Designing a minibinder against an HTH AsnC-type domain-containing protein

The target, an HTH AsnC-type domain-containing protein from Hyphomicrobiales (possibly one domain of it): MSKADRIILQSLQEDARLTTAELAERIVMSTSPCWRRVKRLEEDGYITGYHAVVDAKKLGYGVAAYVLVGTESTHEADTNTFEEAVRAMPEVLFCYGVSGSDDYILHVIARDLDDFYESVFNRIRRLPLVKRTQTMFAMKTVKASLAVPVAP

The 81-residue starting binder: GIRITPEVEASSSNNSPASITVEEVGVTEEEVTFRIRMEYGSRTETFTPGVPFSEEEVSFTFVKEDDGVEYTFSVRFRRVQ

The two are predicted to dock like this:
């Protein structure tokens, strides 16, 4: 990956609305080769998408929680059912398989505690295999970065 | 028999008073419903989860802020025989 490619990745993570002309200026290229580099970075999977970042609290999501889930079985069909159900829950922003004593960590949003319990927590605990849950409610956001550092 | 026991903890960033209490308010064949009451500063908040017998342990940790003081509340429900 070239130095020009690294500048493109960093610049678009800072402001995805930059024009090709603005990017070209930063990498000291004309617009046509700059555009082809951006397209190649997309095609090669370095750039996976473009999204607006939205403030969940302003949309009325006053609760954010991290739920650790411990499961009883490693049978593939049961695991697939759990993961498919989680993918279908829009209030679950992220779900990772994790190491340690629990199997998954979920990042969940809700309007308030009652909403969390009724619409999210109840659905998570009813998913197949769930034997333990630990919920940690987030109080404030200290840092939330979507940017990946691009080393020189 | 099988029952669900709560264990609670409350603390604050500056030793301000904080309390958490748990009251059993319902039982079905599948779960026990508890009322969790958290008191901190001049505030009272409640959360009323159903805790199923199918889970060995269910826990919640809350962090609250009032007038610059940070409060932490924990409750752990464990299934016991």
């Amino acid at each position: 990956m070239s130095k020009a490619d690294r500048i493109i990745l960093q610049s678009l993570q800072e402001d995805a609305r930059l024009t090709t002309a603005e990017l070209a200026e930063r990498i000291v290229m004309s617009t046509s080769p700059c555009w082809r580099r951006v397209k190649r970075l997309e095609e090669d999977g370095y750039i996976t998408g473009y999204h607006a970042v939205v403030d969940a609290k302003k949309l009325g999501y006053g609760v954010a929680a991290y739920v650790l889930v411990g499961t009883e079985s490693t049978h593939e069909a049961d695991t697939n059912t759990f993961e498919e159900a989680v993918r279908a829950m829009p209030e679950v922003l992220f779900c990772y398989g994790v190491s340690g004593s629990d199997d998954y960590i979920l990042h969940v949003i809700a309007r308030d505690l009652d909403d969390f319990y009724e619409s999210v927590f109840n659905r998570i605990r009813r998913l197949p295999l769930v034997k333990r849950t630990q919920t940690m409610f987030a109080m404030k956001t200290v840092k939330a970065s979507l940017a990946v550092p691009v080393a020189p | 028999g099988i029952r669900i026991t709560p264990e609670v903890e409350a603390s604050s960033s500056n030793n301000s008073p904080a309390s958490i209490t748990v009251e059993e308010v319902g039982v079905t064949e599948e779960e026990v419903t508890f009322r969790i009451r958290m008191e901190y500063g001049s505030r009272t908040e409640t959360f009323t989860p159903g805790v199923p017998f199918s889970e060995e342990e269910v826990s919640f940790t809350f962090v609250k802020e009032d007038d610059g003081v940070e409060y932490t509340f924990s409750v752990r429900f464990r299934r016991v025989q």

The site was a target strand, Lys131 to Phe137, which paired with the binder's backbone from Glu56 to Thr61. Beside it lay a helical surface carrying target Leu113, Tyr117, Phe121 and Arg125. Every structure here was predicted and every binding outcome inferred from those predictions, with nothing measured. Each trial edited the best binder so far, called the parent sequence.

Trial 1 changed Glu39, which had no steady target contact, to Arg. Predicted affinity was essentially unchanged. The arginine made no lasting contact either, which probably explains why reversing the charge mattered so little.

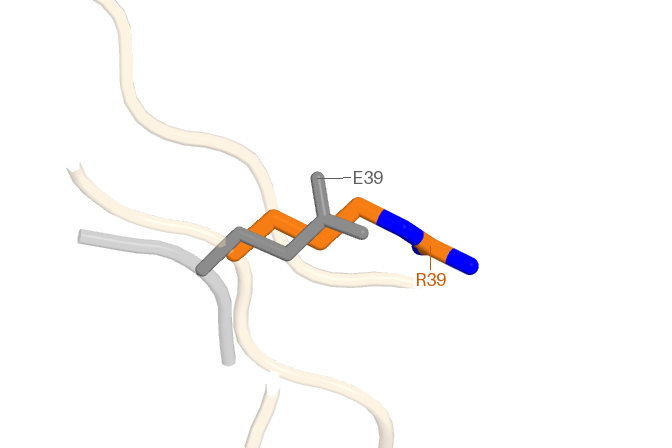
Glu39 to Arg, with the old side chain gray and the new one orange; target residues, blue elsewhere, are too distant to appear. The close-ups each come from a single predicted structure, whose polar contacts are dashed; a bond that most other predictions lack is treated as absent in the text.

Trial 2 changed Phe62, which rested against target Leu113 and Phe137, to Glu. The result was a large predicted loss. The binder could no longer be placed confidently, plausibly because a carboxylate suits that hydrophobic patch poorly.

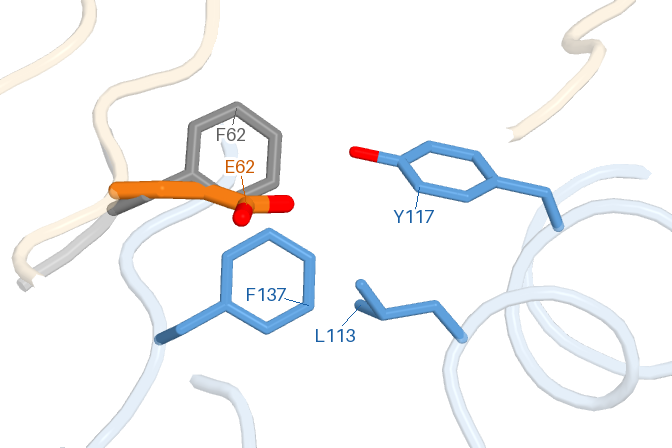
Phe62 to Glu, with target Leu113, Tyr117 and Phe137.

Trial 3 combined Glu31 to Ile with Phe62 to His. Glu31 had formed a salt bridge with target Arg125, while Phe62 covered Leu113 and Phe137. The calculation strongly disfavored the pair. No reliable pose emerged, and either the missing charge or the more polar ring could have been responsible.

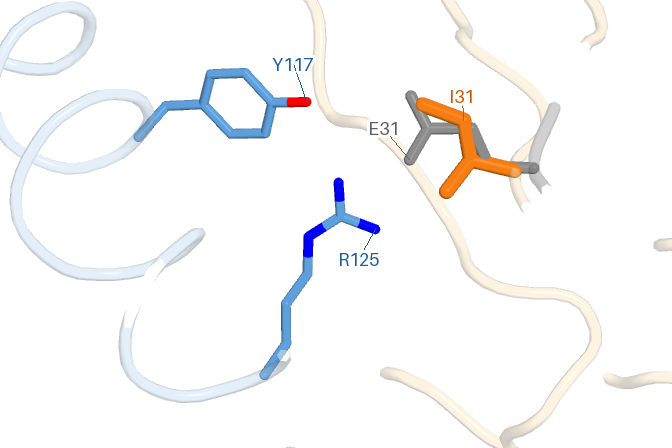
Glu31 to Ile, overlaid on the parent's pose, with target Tyr117 and Arg125.

Trial 4 changed Pro52 to Leu and Val63 to Leu, residues that touched target Arg125 and Met139 respectively. Predicted affinity increased greatly, and this became the parent sequence. Leu52 reached both target Arg125 and Arg126, while Leu63 stayed on Met139. Binder Glu30 gained a salt bridge to Arg126, and binder Glu55 traded its contacts with target Lys131 and Thr133 for a salt bridge to Arg125. The changes clustered around the arginines, suggesting position 52 as the cause, although neither edit was tested alone.

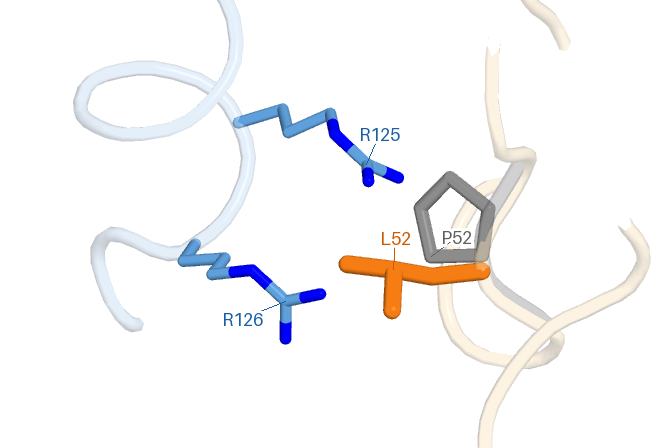
Pro52 to Leu, with target Arg125 and Arg126.

Trial 5 changed Lys64, which grazed target Met139, to Met. The calculation had no real preference. Methionine only brushed the same residue, so the position was probably too peripheral to matter.

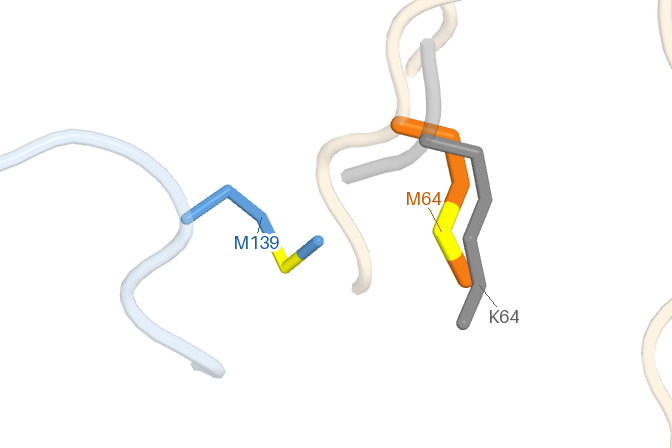
Lys64 to Met, with target Met139.

Trial 6 changed Glu55, the loop residue now paired with target Arg125, to Met. This gave a predicted gain and became the parent sequence. Met55 lay against target Val130, Lys131 and Arg132, though binder Glu57 lost its Arg132 contact. Lysine and arginine have hydrocarbon stems, and covering these along with the valine may have been worth more than an exposed salt bridge.

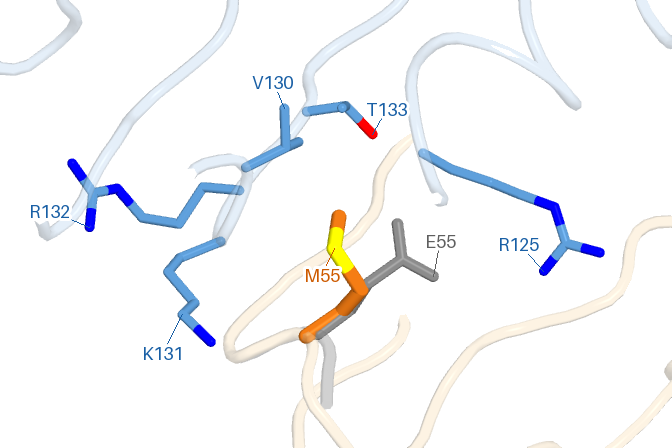
Glu55 to Met, with target Arg125 and Val130 through Thr133.

Trial 7 paired Pro49 to Val with Leu63 to Val. Pro49 touched target Tyr117, and Leu63 by now sat against target Ala138. Predicted affinity held level. Val49 added target Phe121 and Val63 returned to Met139, but binder Phe60 lost target Phe137, so the changes may have cancelled.

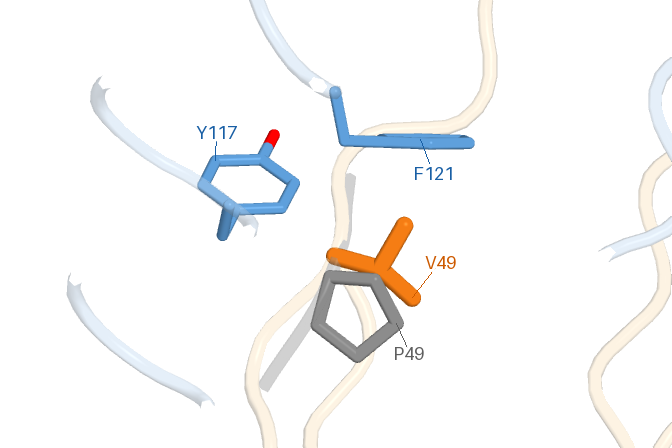
Pro49 to Val, with target Tyr117 and Phe121.

Trial 8 changed Glu31 to Asp and Leu52 to Gly, both previously contacting target Arg125 and Arg126. The pair was expected neither to help nor to hurt. Asp31 kept both salt bridges, whereas Gly52 hardly reached Arg125. Binder Glu30 lost its bridge and binder Phe47 gained target Phe116. Leucine's bulk was apparently dispensable in this combination.

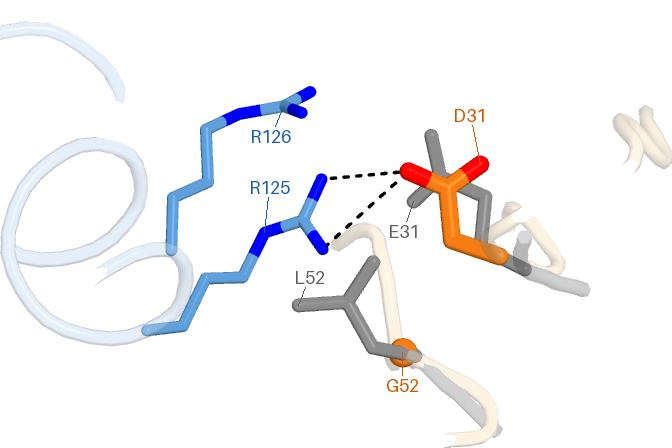
Glu31 to Asp and Leu52 to Gly, with target Arg125 and Arg126.

Trial 9 changed Phe47, which lay against target Leu113 and Tyr117, to Trp. There was no clear predicted gain or loss. Tryptophan kept both contacts, suggesting room for a larger ring but no reward for it.

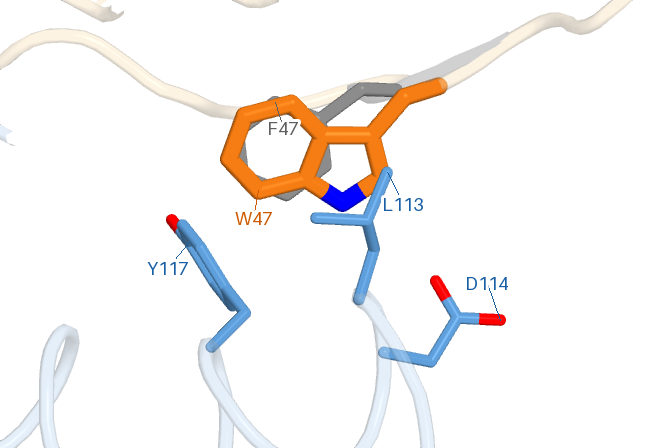
Phe47 to Trp, with target Leu113, Asp114 and Tyr117.

Trial 10 combined Val51 to Glu with Glu56 to Met. Val51 only skimmed target Arg125. Glu56 sat near the like charge of target Glu72, but it also leaned on target Lys131, hydrogen-bonded to its backbone and formed a salt bridge with Arg132. The edits were predicted to destabilize the complex severely. Without a dependable pose the cause was unclear, though losing that bridge or putting a charge in place of a strand-favoring valine could each have contributed.

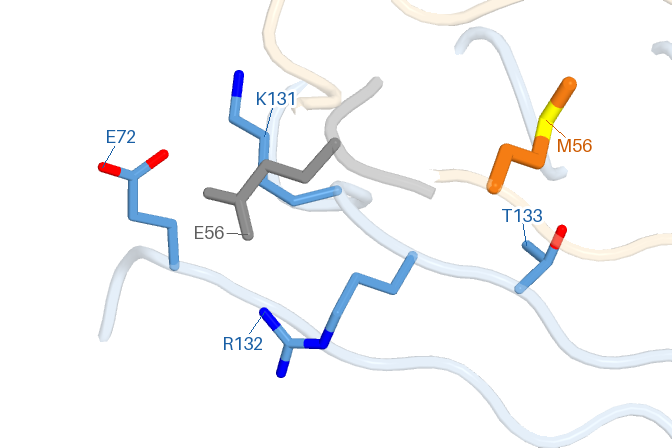
Glu56 to Met, overlaid on the parent's pose, with target Glu72, Lys131, Arg132 and Thr133.

Trial 11 changed Leu52 to Asn and Val58 to Ala. Leu52 lay along target Arg125 and Arg126, and Val58 lightly touched target Phe121 and Thr133. Predicted affinity hardly moved. Asn52 hydrogen-bonded to Arg125, including its backbone, perhaps offsetting the lost packing and the lost Glu30 bridge. Ala58 remained marginal.

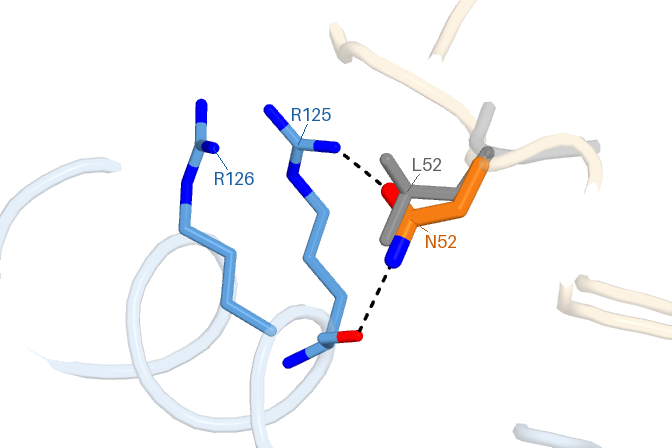
Leu52 to Asn, with target Arg125 and Arg126.

Trial 12 paired Met55 to Leu with Leu63 to Val. The former covered target Val130 through Arg132, the latter Ala138. The calculation rated the variant level with the parent sequence. Leu55 kept Val130 and Lys131, and Val63 shifted to Met139, so another aliphatic side chain seemed adequate at 55.

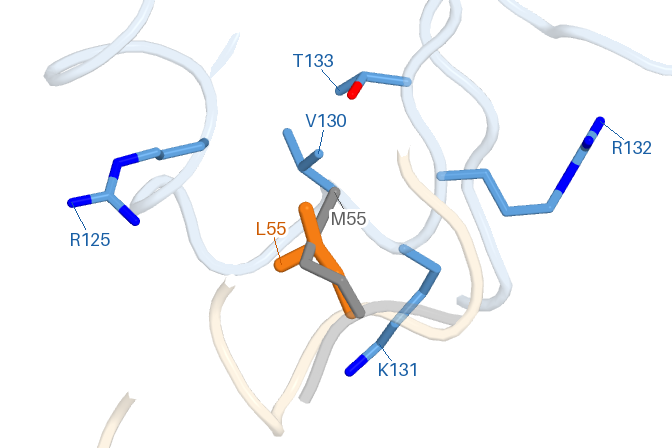
Met55 to Leu, with target Arg125 and Val130 through Thr133.

Trial 13 changed Phe47 to Tyr and Leu52 to Pro, altering the binder's contacts with target Leu113 and Tyr117 and with Arg125 and Arg126 respectively. Predicted affinity decreased. Tyr47 kept the ring's contacts, but Pro52 reached only Arg125, the salt bridges to Arg126 disappeared, and binder Gly50 lost its hydrogen bond to Arg125. Since Gly and Asn had been tolerated, proline's constrained backbone was a plausible cause, though tyrosine could not be excluded.

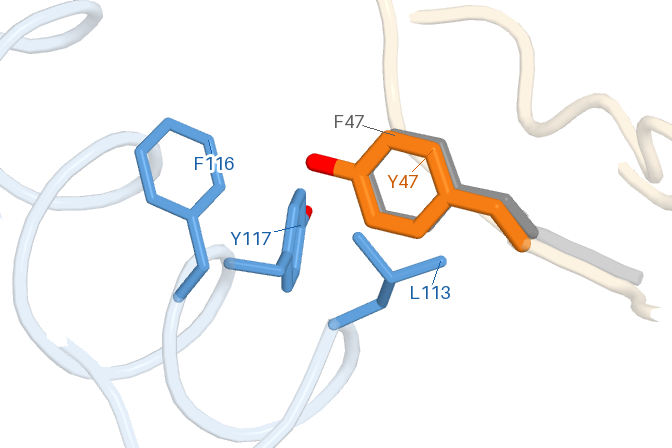
Phe47 to Tyr, with target Leu113, Phe116 and Tyr117.

Trial 14 started from those same contacts, changing Phe47 to His and Leu52 to Ile. A large predicted loss followed. Both new residues kept their target partners, but binder Gly50 lost its hydrogen bond to Tyr117 and binder Phe62 left Leu113. The smaller, more polar histidine seemed the likelier cause, although it was not isolated.

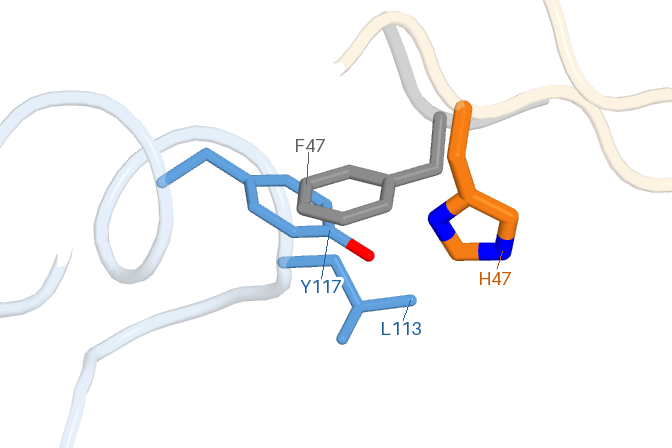
Phe47 to His, with target Leu113 and Tyr117.

Trial 15 changed Thr61 to Ser. Threonine touched target Met136 and paired with the backbone of Thr135 and Phe137. The edit was predicted to be neutral. Serine lost Met136 but kept the backbone bonds, which were presumably what mattered.

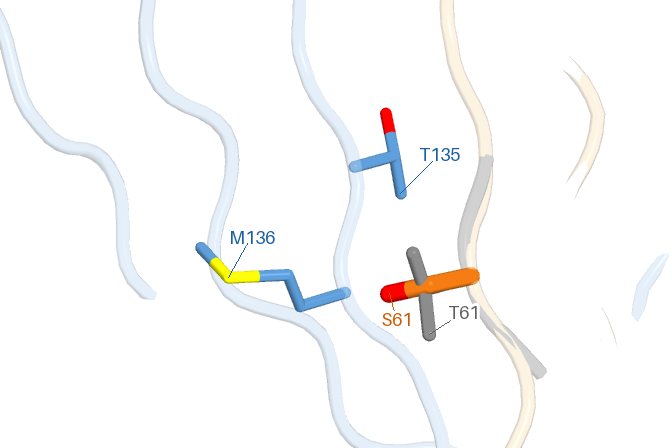
Thr61 to Ser, with target Thr135 and Met136.

Trial 16 combined Phe60 to Gly with Thr61 to Gln. Phe60 nestled among target Phe121, Thr135 and Phe137, next to Thr61's strand pairing. These edits were expected to hurt badly. Gly60 scarcely reached Thr135, and Gln61 lacked the backbone bond to Phe137. Removing the ring probably left a gap, though glutamine may have contributed.

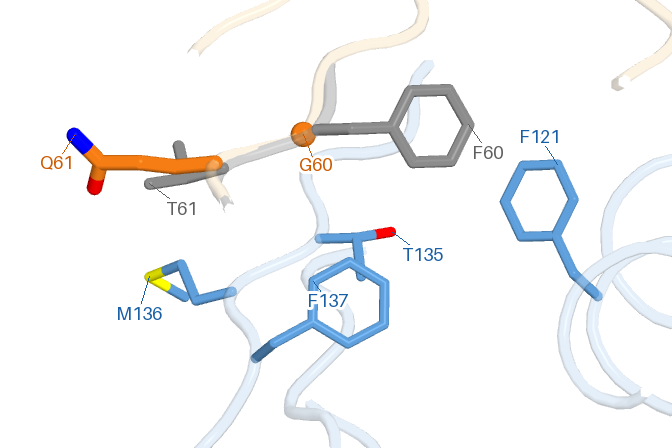
Phe60 to Gly and Thr61 to Gln, with target Phe121, Thr135, Met136 and Phe137.

Trial 17 changed Phe47, on target Leu113 and Tyr117, to Glu, and Leu52, on target Arg125 and Arg126, to Phe. Predicted affinity decreased sharply. Both kept their neighbors, but Glu47 brought a negative charge near target Asp114, and the Arg126 salt bridges and Gly50's bond to Tyr117 were lost. Repulsion at 47 was a likely factor, possibly compounded by bulk at 52.

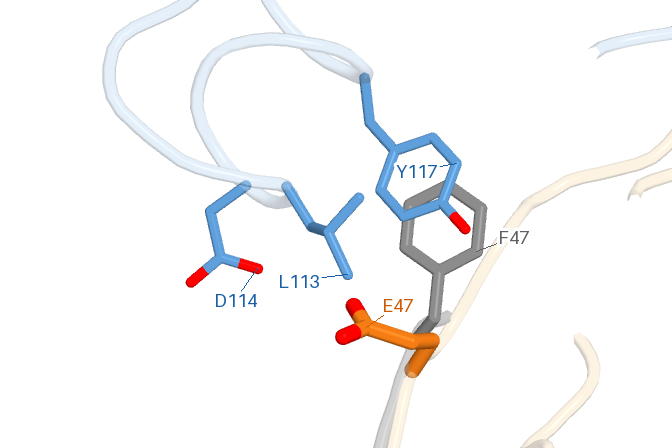
Phe47 to Glu, with target Leu113, Asp114 and Tyr117.

Trial 18 paired Val58 to Leu with Phe60 to Gln. Val58 grazed target Phe121 and Thr133, while Phe60 contacted Phe121, Thr135 and Phe137. The variant was heavily disfavored by the calculation. Leu58 settled against Phe121, and Gln60 hydrogen-bonded to target Tyr117 while binder Gly50 lost its own bond there. Glutamine reached neither target phenylalanine, and the new contacts apparently could not replace that aromatic packing.

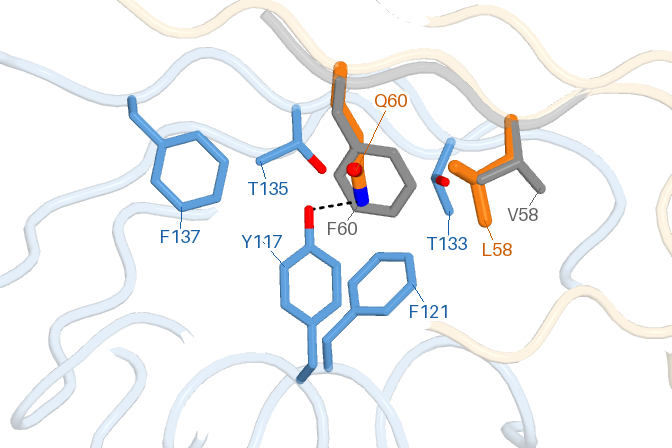
Val58 to Leu and Phe60 to Gln, with target Tyr117, Phe121, Thr133, Thr135 and Phe137.

The best design carried Pro52 to Leu and Val63 to Leu from trial 4, plus Glu55 to Met from trial 6. It had a confidently modelled interface and a large predicted gain over the start.

Its sequence: GIRITPEVEASSSNNSPASITVEEVGVTEEEVTFRIRMEYGSRTETFTPGVLFSMEEVSFTFLKEDDGVEYTFSVRFRRVQ

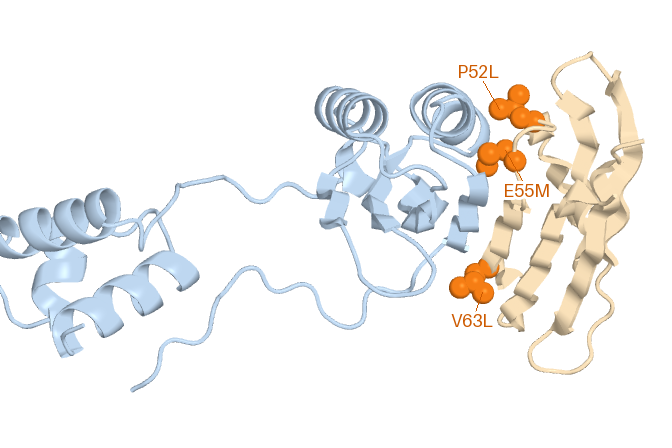
The final complex, with the target pale blue, the binder pale orange and side chains that differ from the start as orange spheres.

Overall, the predictions favored a binder that paired its backbone at 56 to 61 with the target strand and covered target Leu113, Tyr117, Phe121 and Phe137 with hydrophobic rings: Phe or Trp at 47, and Phe at 60 and 62. They also favored Met or Leu at 55 and acidic residues facing the target's arginines, as at binder 30, 31 and 56. Position 52 accepted Leu, Gly or Asn in the combinations tried, while 39, 63 and 64 seemed tolerant. The things to avoid, mostly inferred from paired edits, were Pro at 52, His or Glu at 47 or 62, Gly or Gln at 60, and Glu at 51 together with Met at 56.